Interviewer: The target is a DUF7587 domain-containing protein from Phytophthora.

Target sequence: MPSTTAKIVAQYECDQIPSKLYRVRYSGNQSLKSRCRPAFTVSNDFKTAVEQHLTWCSCEPTPFVSLFGDQNHAMNWAHHLLEHGYHDVVLLEIDSSRLGPLFRVRDLVTNHKVQTTLPEYMYQDEYLVLRKIPRRSIINKISVELEK

Starting minibinder: DEIDLEKGKIYEETIDGKRYVYFLKSDFAEAMERLTAGFDVTESKRKPRKAKNGQKVLLFEIKPR

Backbone model:
């Protein structure tokens, strides 16, 4: 019998996921693991965690790790990080078929009544993986550097 | 002409037909992560307003991608 957490997670998984997803590591955040483990008793616990994750000022940890669907989006953000003094910036290309449960934020908002104050253009490229990005899912690493 | 900005919020204004966003410098990485999903973001030539309590403010022009 799957756990209660696993049953809840399955309700929200999305099969409309790109084959490749992108993650940026930088001097301010090198992590490939969420700050806490998933633990959901009721479906509202899942939705609350997503809503918390979309609130970037929050001190509350969530069990999600963010990924991008668009390489150009991730690269644009990485360049802005470099321009503003961050270092050790690496764009990771991720094989989504080697990830655990995946969610599309647009799908969660549109089809699962997750609430957010963010306009759609801010989350339209955002995907969440439960708990972690395992090293075996990383298919390419690109060190991002400033242009001369 | 200090302004009262909340952490974790993006503020918008339109001046002379150009769209700008401003927010606390401490929010830069998280704000930019999401803004670059939908916009070309460039640093503004205009000076940012100061936040109350001495926190620094960043100001960017945005254009839809």
């Amino acid at each position: 019998m799957p756990s209660t957490t696993a049953k809840i997670v399955a309700q929200y998984e999305c099969d409309q996921i790109p084959s490749k997803l992108y993650r940026v590591r930088y001097s301010g955040n090198q992590s490939l693991k969420s700050r806490c483990r998933p633990a959901f008793t009721v479906s509202n616990d899942f939705k609350t965690a997503v809503e918390q994750h979309l609130t970037w000022c929050s001190c509350e940890p969530t069990p999600f790790v963010s990924l991008f669907g668009d390489q150009n989006h991730a690269m644009n953000w990485a360049h802005h990080l470099l321009e503003h003094g961050y270092h050790d910036v690496v764009l990771l290309e991720i094989d989504s078929s080697r990830l655990g449960p995946l969610f599309r934020v647009r799908d969660l908002v549109t089809n699962h009544k997750v609430q957010t104050t963010l306009p759609e253009y801010m989350y339209q490229d955002e995907y969440l993986v439960l708990r972690k990005i395992p090293r075996r899912s990383i298919i390419n690493k690109i060190s991002v550097e400033l242009e001369k | 002409d200090e302004i009262d900005l909340e952490k974790g919020k993006i503020y918008e204004e339109t001046i002379d037909g150009k769209r700008y966003v401003y927010f606390l410098k401490s929010d830069f990485a998280e704000a930019m992560e999401r803004l670059t999903a939908g916009f070309d973001v460039t640093e503004s030539k205009r000076k940012p307003r100061k936040a109350k309590n001495g926190q620094k403010v960043l100001l960017f022009e945005i254009k839809p991608r």

All structures and outcomes here are computational predictions, not experimental measurements.

The first variant carries Arg19Tyr + Arg34Tyr. The binder's Arg19 has no stable target contact, while its helical Arg34 lies against target Leu118 and Met122 and forms a salt bridge with Glu126. What happens?

Designer: It roughly ties by the score, so the starting design stays. Tyr19 makes no lasting contact either. Tyr34 keeps the packing, adds target Trp56 and hydrogen-bonds to Glu126, perhaps offsetting the lost salt bridge.

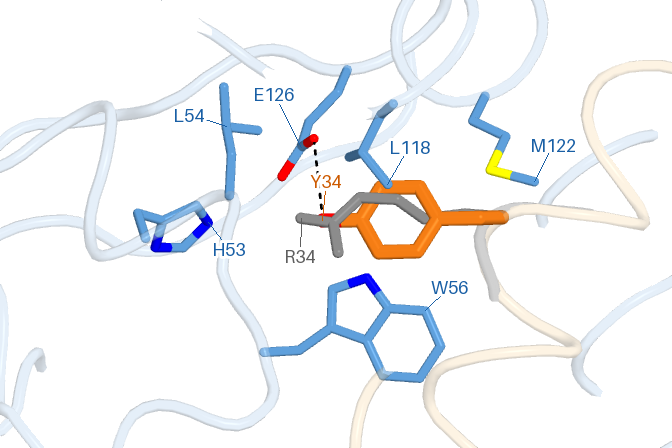
Arg34Tyr with target Trp56, Leu118, Met122 and Glu126, showing the old side chain in gray, the new in orange and target residues in blue. In every panel, a dashed line is a polar contact in that particular model; the description keeps to bonds found in a majority of the models.

Interviewer: What about Lys25Glu, at a helix position with no regular target partner?

Designer: It outperforms the start in silico and becomes the best design so far. Glu25 rests against target His84 and hydrogen-bonds to it, plausibly because a carboxylate can accept a bond from the histidine ring. Binder Leu58 also replaces Phe60 against that histidine.

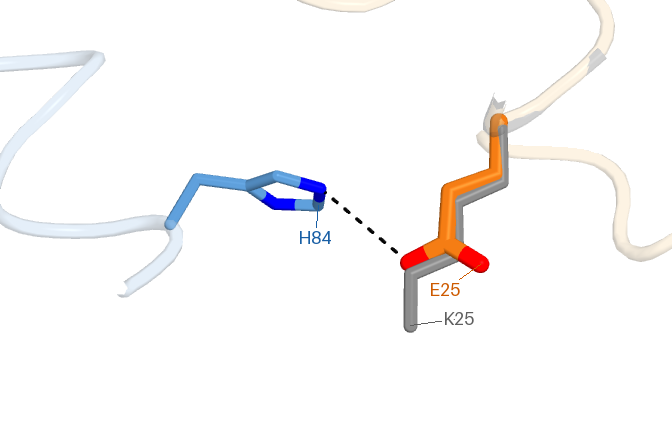
Lys25Glu beside target His84.

Interviewer: Binder Met32, in the helix, nestles against target Trp77 and His80. How does Met32Trp fare?

Designer: It is far inferior by the score and is dropped. No reliable binding arrangement emerges. A rigid double ring may not fit where flexible methionine does.

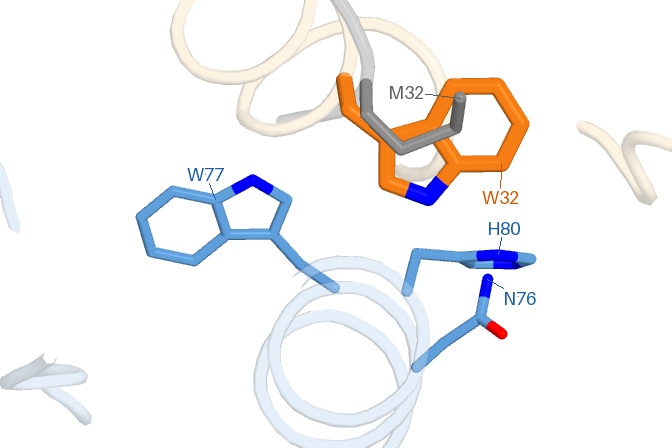
Met32Trp with target Asn76, Trp77 and His80.

Interviewer: In the same helix, Asp27 grazes target Cys57 and Glu30 leans on target Trp56. And Asp27Ala + Glu30Lys?

Designer: That pair underperforms heavily in silico, so neither stays. Ala27 has no consistent contact, and Lys30 only brushes target Thr55 and Trp56. Looser packing on Trp56 could be responsible, but the two mutations cannot be separated.

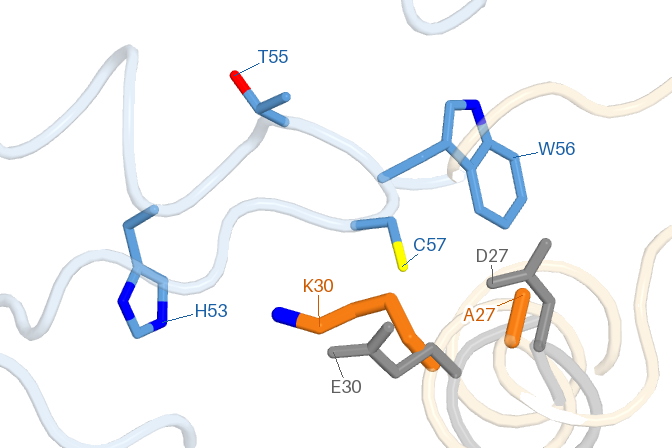
Asp27Ala + Glu30Lys near target Thr55, Trp56 and Cys57.

Interviewer: Consider Ala31His + Val41Phe. Helical Ala31 touches target Trp56, while Val41, on a strand, contacts target His80 and hydrogen-bonds to it through the backbone.

Designer: By the score this is much inferior, and it is discarded. Its placement on the target is uncertain. Both mutations add bulk at existing contacts, so either might crowd the interface.

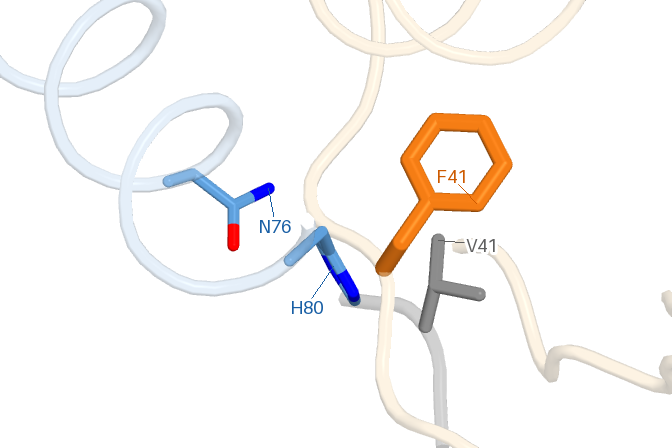
Val41Phe with target Asn76 and His80.

Interviewer: What comes of Gly8Ser + Ala37Glu? The backbone of loop residue Gly8 hydrogen-bonds to target Trp56. Helical Ala37 sits against target His73, its backbone bonding to His73 and Gln124.

Designer: The variant underperforms in silico and is set aside. Ser8 loses the Trp56 bond. Glu37 bonds to His73 and Gln124 but brings its negative charge close to target Asp125. Repulsion or lost hydrogen bonds, including binder Glu25's, may outweigh the gains.

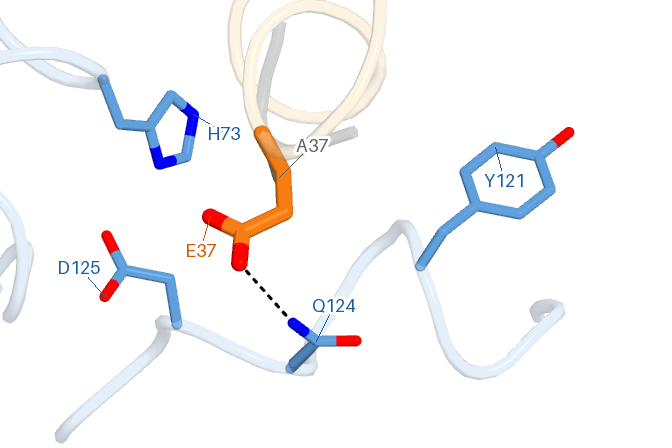
Ala37Glu among target His73, Tyr121, Gln124 and Asp125.

Interviewer: Take Lys9Phe + Phe39Ile. Lys9, in a loop, skims target Trp56, and Phe39, on a strand, rests on target Tyr121.

Designer: It is inferior by a wide margin in the score, and goes no further. Both new residues keep the same partners, so their contacts do not explain the drop. Binder Glu25 does lose target His84, which may contribute.

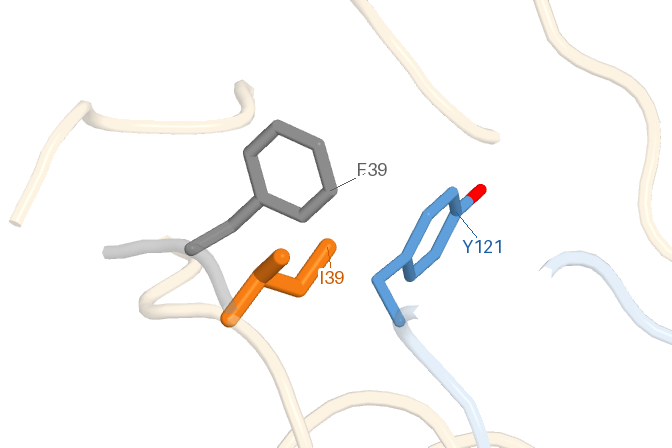
Phe39Ile beside target Tyr121.

Interviewer: How about Ala31Ser + Leu35Tyr? Ala31 meets target Trp56, and Leu35, a helical turn along, lightly touches target Tyr121 and Met122.

Designer: It greatly underperforms in silico and is not kept. The binder shifts, with both Ser31 and Tyr35 against Trp56, while Glu25 leaves target His84. The larger tyrosine might force the move, though serine's polarity could also matter.

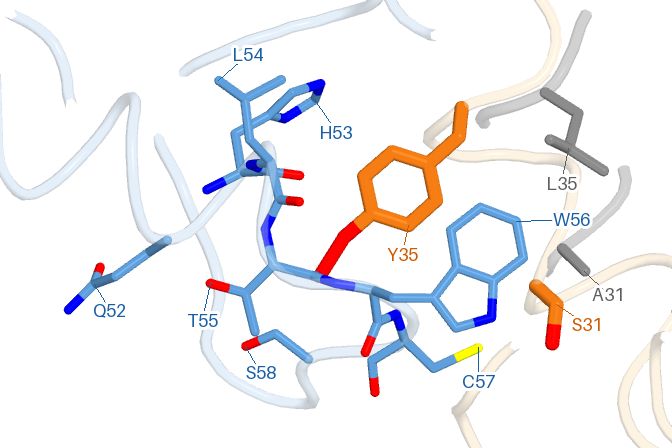
Ala31Ser + Leu35Tyr near target Leu54, Thr55, Trp56 and Cys57, with the old binder laid onto the new pose.

Interviewer: What do Glu30Gln + Glu33Lys do? Glu30 lies on target Trp56. Glu33, also helical, lies against target Phe68 and Trp77, with a backbone hydrogen bond to His73.

Designer: Together they are superior by the score, giving the best design so far. Those contacts persist, and Lys33 adds a hydrogen bond to target Ser66. Lysine's long chain can run along aromatic rings while its tip reaches a hydroxyl. That may help, as may shedding negative charge, but neither mutation is tested alone.

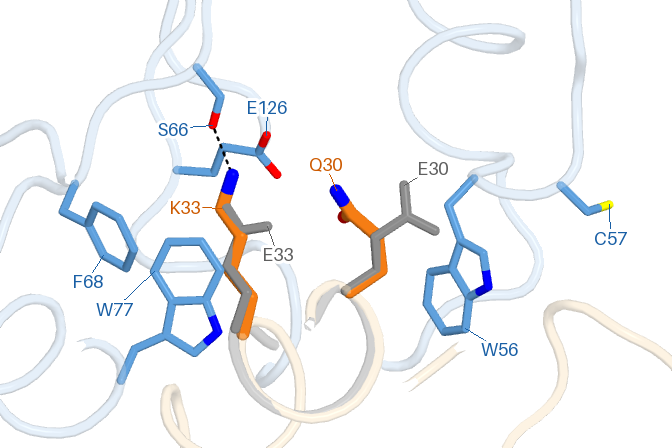
Glu30Gln + Glu33Lys with target Trp56, Ser66, Phe68 and Trp77.

Interviewer: And Ile10Glu + Leu35Phe? Loop residue Ile10 packs against target Trp56 and Met122, while Leu35 just reaches target Tyr121 and Met122.

Designer: The pair underperforms sharply in silico and is left behind. Phe35 packs more fully against its partners, but Glu10 loses Met122, and binder Lys33 loses its bond to target Ser66. A charge on this greasy patch is a plausible cost, although Phe35 may share responsibility.

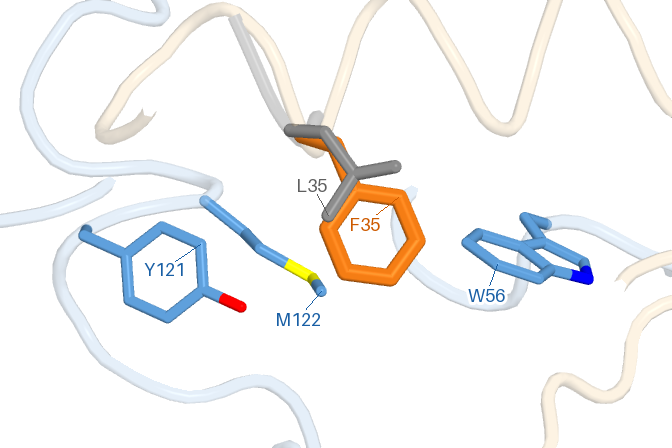
Leu35Phe with target Trp56, Tyr121 and Met122.

Interviewer: Helical Phe28 contacts target His80, Leu81, His84 and Tyr86. What follows from Phe28Val?

Designer: A far inferior design by the score, so phenylalanine stays. Val28 retains only His84, and binder Met32 loses target Trp77. Valine is probably too short to span the surface the ring covers.

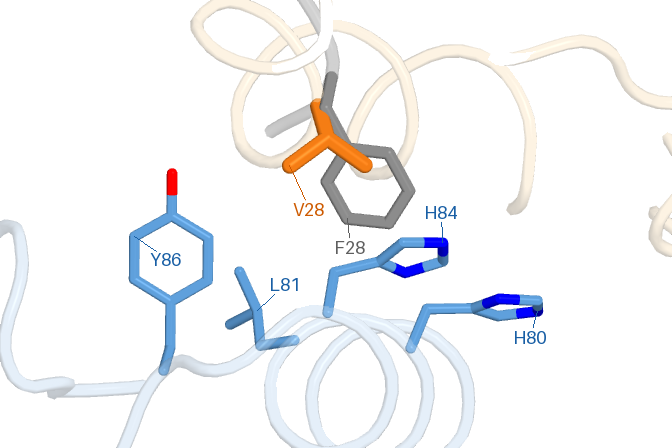
Phe28Val among target His80, Leu81, His84 and Tyr86.

Interviewer: What about Phe39Asn, replacing the ring that rests on target Tyr121?

Designer: It is about level in silico, leaving the best design so far unchanged. Asn39 only grazes target Asn76 and Tyr121, suggesting that the ring's packing adds little to predicted binding.

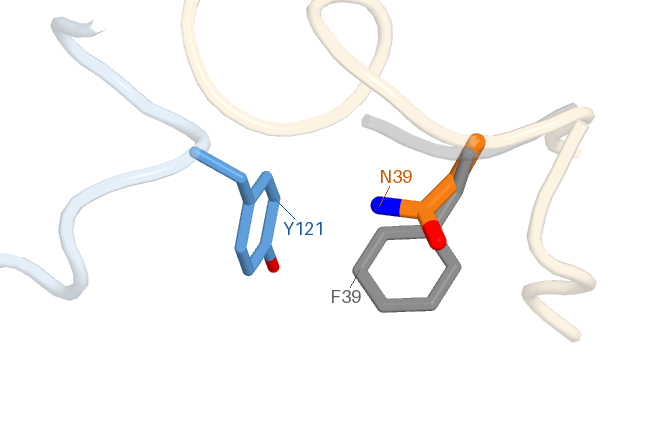
Phe39Asn beside target Tyr121.

Interviewer: How does Met32Glu do, where methionine lies against target Trp77 and His80?

Designer: It underperforms by a large margin in silico and is dropped. As with tryptophan, no dependable pose is found. Burying a charge is probably costly, and the two results suggest this site wants a nonpolar chain of moderate size.

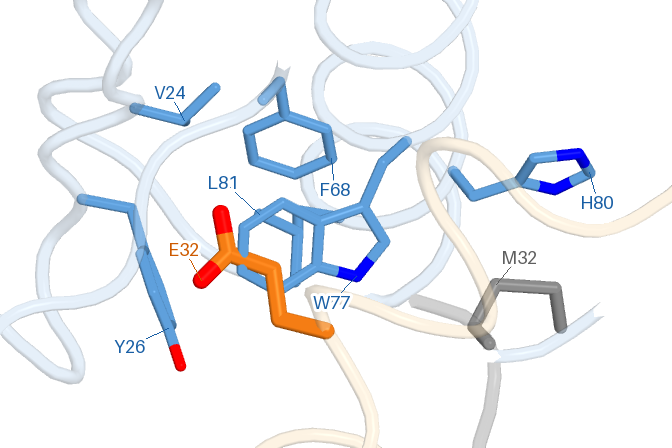
Met32Glu near target Phe68, Trp77, His80 and Leu81, with the variant laid onto the earlier design's pose.

Interviewer: Consider Leu35Ile + Phe39Ile. Leu35 brushes target Tyr121 and Met122, and Phe39 leans on Tyr121.

Designer: The score puts it far below the best design so far, which stands. The binder moves: Ile35 meets target Trp77, while Ile39 packs against Tyr121 and Met122 and gains backbone hydrogen bonds. However, binder Glu25, Ala29 and Lys33 lose contacts. Isoleucine branches near the backbone, which might disturb the fit at either position.

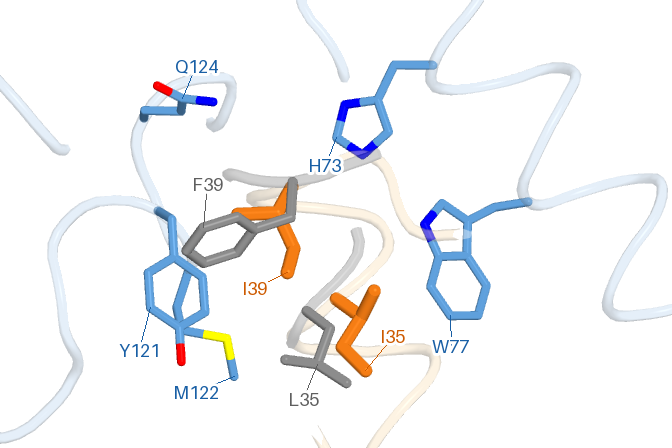
Leu35Ile + Phe39Ile with target His73, Trp77, Tyr121 and Met122, with the old binder laid onto the new pose.

Interviewer: What of Ala29Arg + Leu58Met? The backbone of helical Ala29 hydrogen-bonds to target Trp77, and Leu58, on a strand, touches target His84.

Designer: It strongly underperforms in silico and is discarded. Met58 keeps His84, but Arg29 loses the Trp77 bond and scarcely reaches target Tyr86. The binder slides, taking Phe28 off target His80 and His84. Arginine's bulk is a likely cause, though it is not isolated.

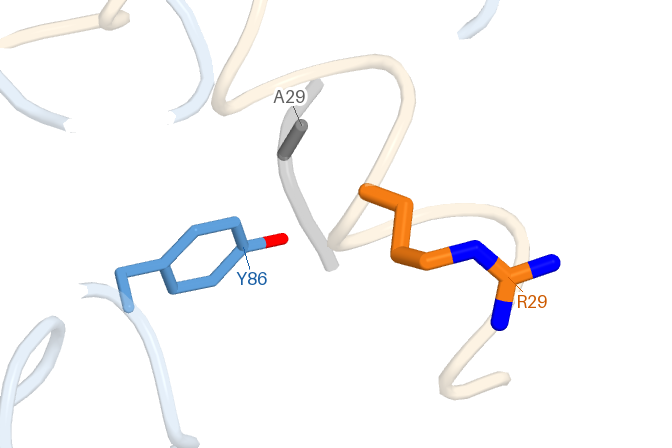
Ala29Arg near target Tyr86, with the old binder laid onto the new pose.

Interviewer: And Asp1Glu + Arg65Ile, at the binder's ends? Asp1 has no sustained target contact, and Arg65 grazes target Asp70.

Designer: This variant is superior by the score and is kept. Neither new residue holds a contact with the target, so the contacts leave the gain unexplained.

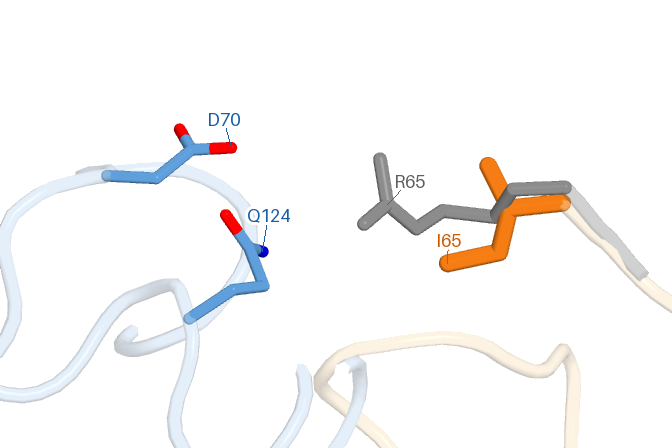
Arg65Ile with target Asp70 and Gln124.

Interviewer: Which design comes out best overall?

Designer: That one, carrying Asp1Glu + Lys25Glu + Glu30Gln + Glu33Lys + Arg65Ile. It far outperforms the start in silico, and its interface is predicted with confidence.

Final sequence: EEIDLEKGKIYEETIDGKRYVYFLESDFAQAMKRLTAGFDVTESKRKPRKAKNGQKVLLFEIKPI

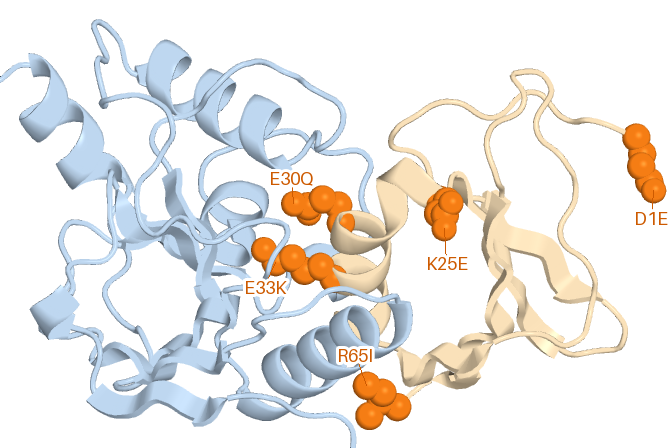
The final complex, with the target pale blue, the binder pale orange and side chains that differ from the start as orange spheres.

Interviewer: What does this target want from a binder?

Designer: The predictions favor a helix fitted closely to its aromatic surface. The clearest preferences are a broad ring at binder position 28, covering target His80, Leu81, His84 and Tyr86; flexible, nonpolar Met32 against target Trp77 and His80; and Glu25 beside target His84.

On evidence from paired mutations, they also favor Lys33 reaching target Ser66, Gln30 on target Trp56, hydrophobic Ile10 against target Trp56 and Met122, leucine at binder position 35, and small alanines at 29, 31 and 37. Binder position 34 appears to accept arginine or tyrosine, and 39 tolerates asparagine.

They argue against shrinking binder Phe28 or replacing Met32 with something bulky or charged. More tentatively, avoid crowding the alanine sites or placing an acid near target Asp125. New contacts tend not to pay when the helix loses its existing ones.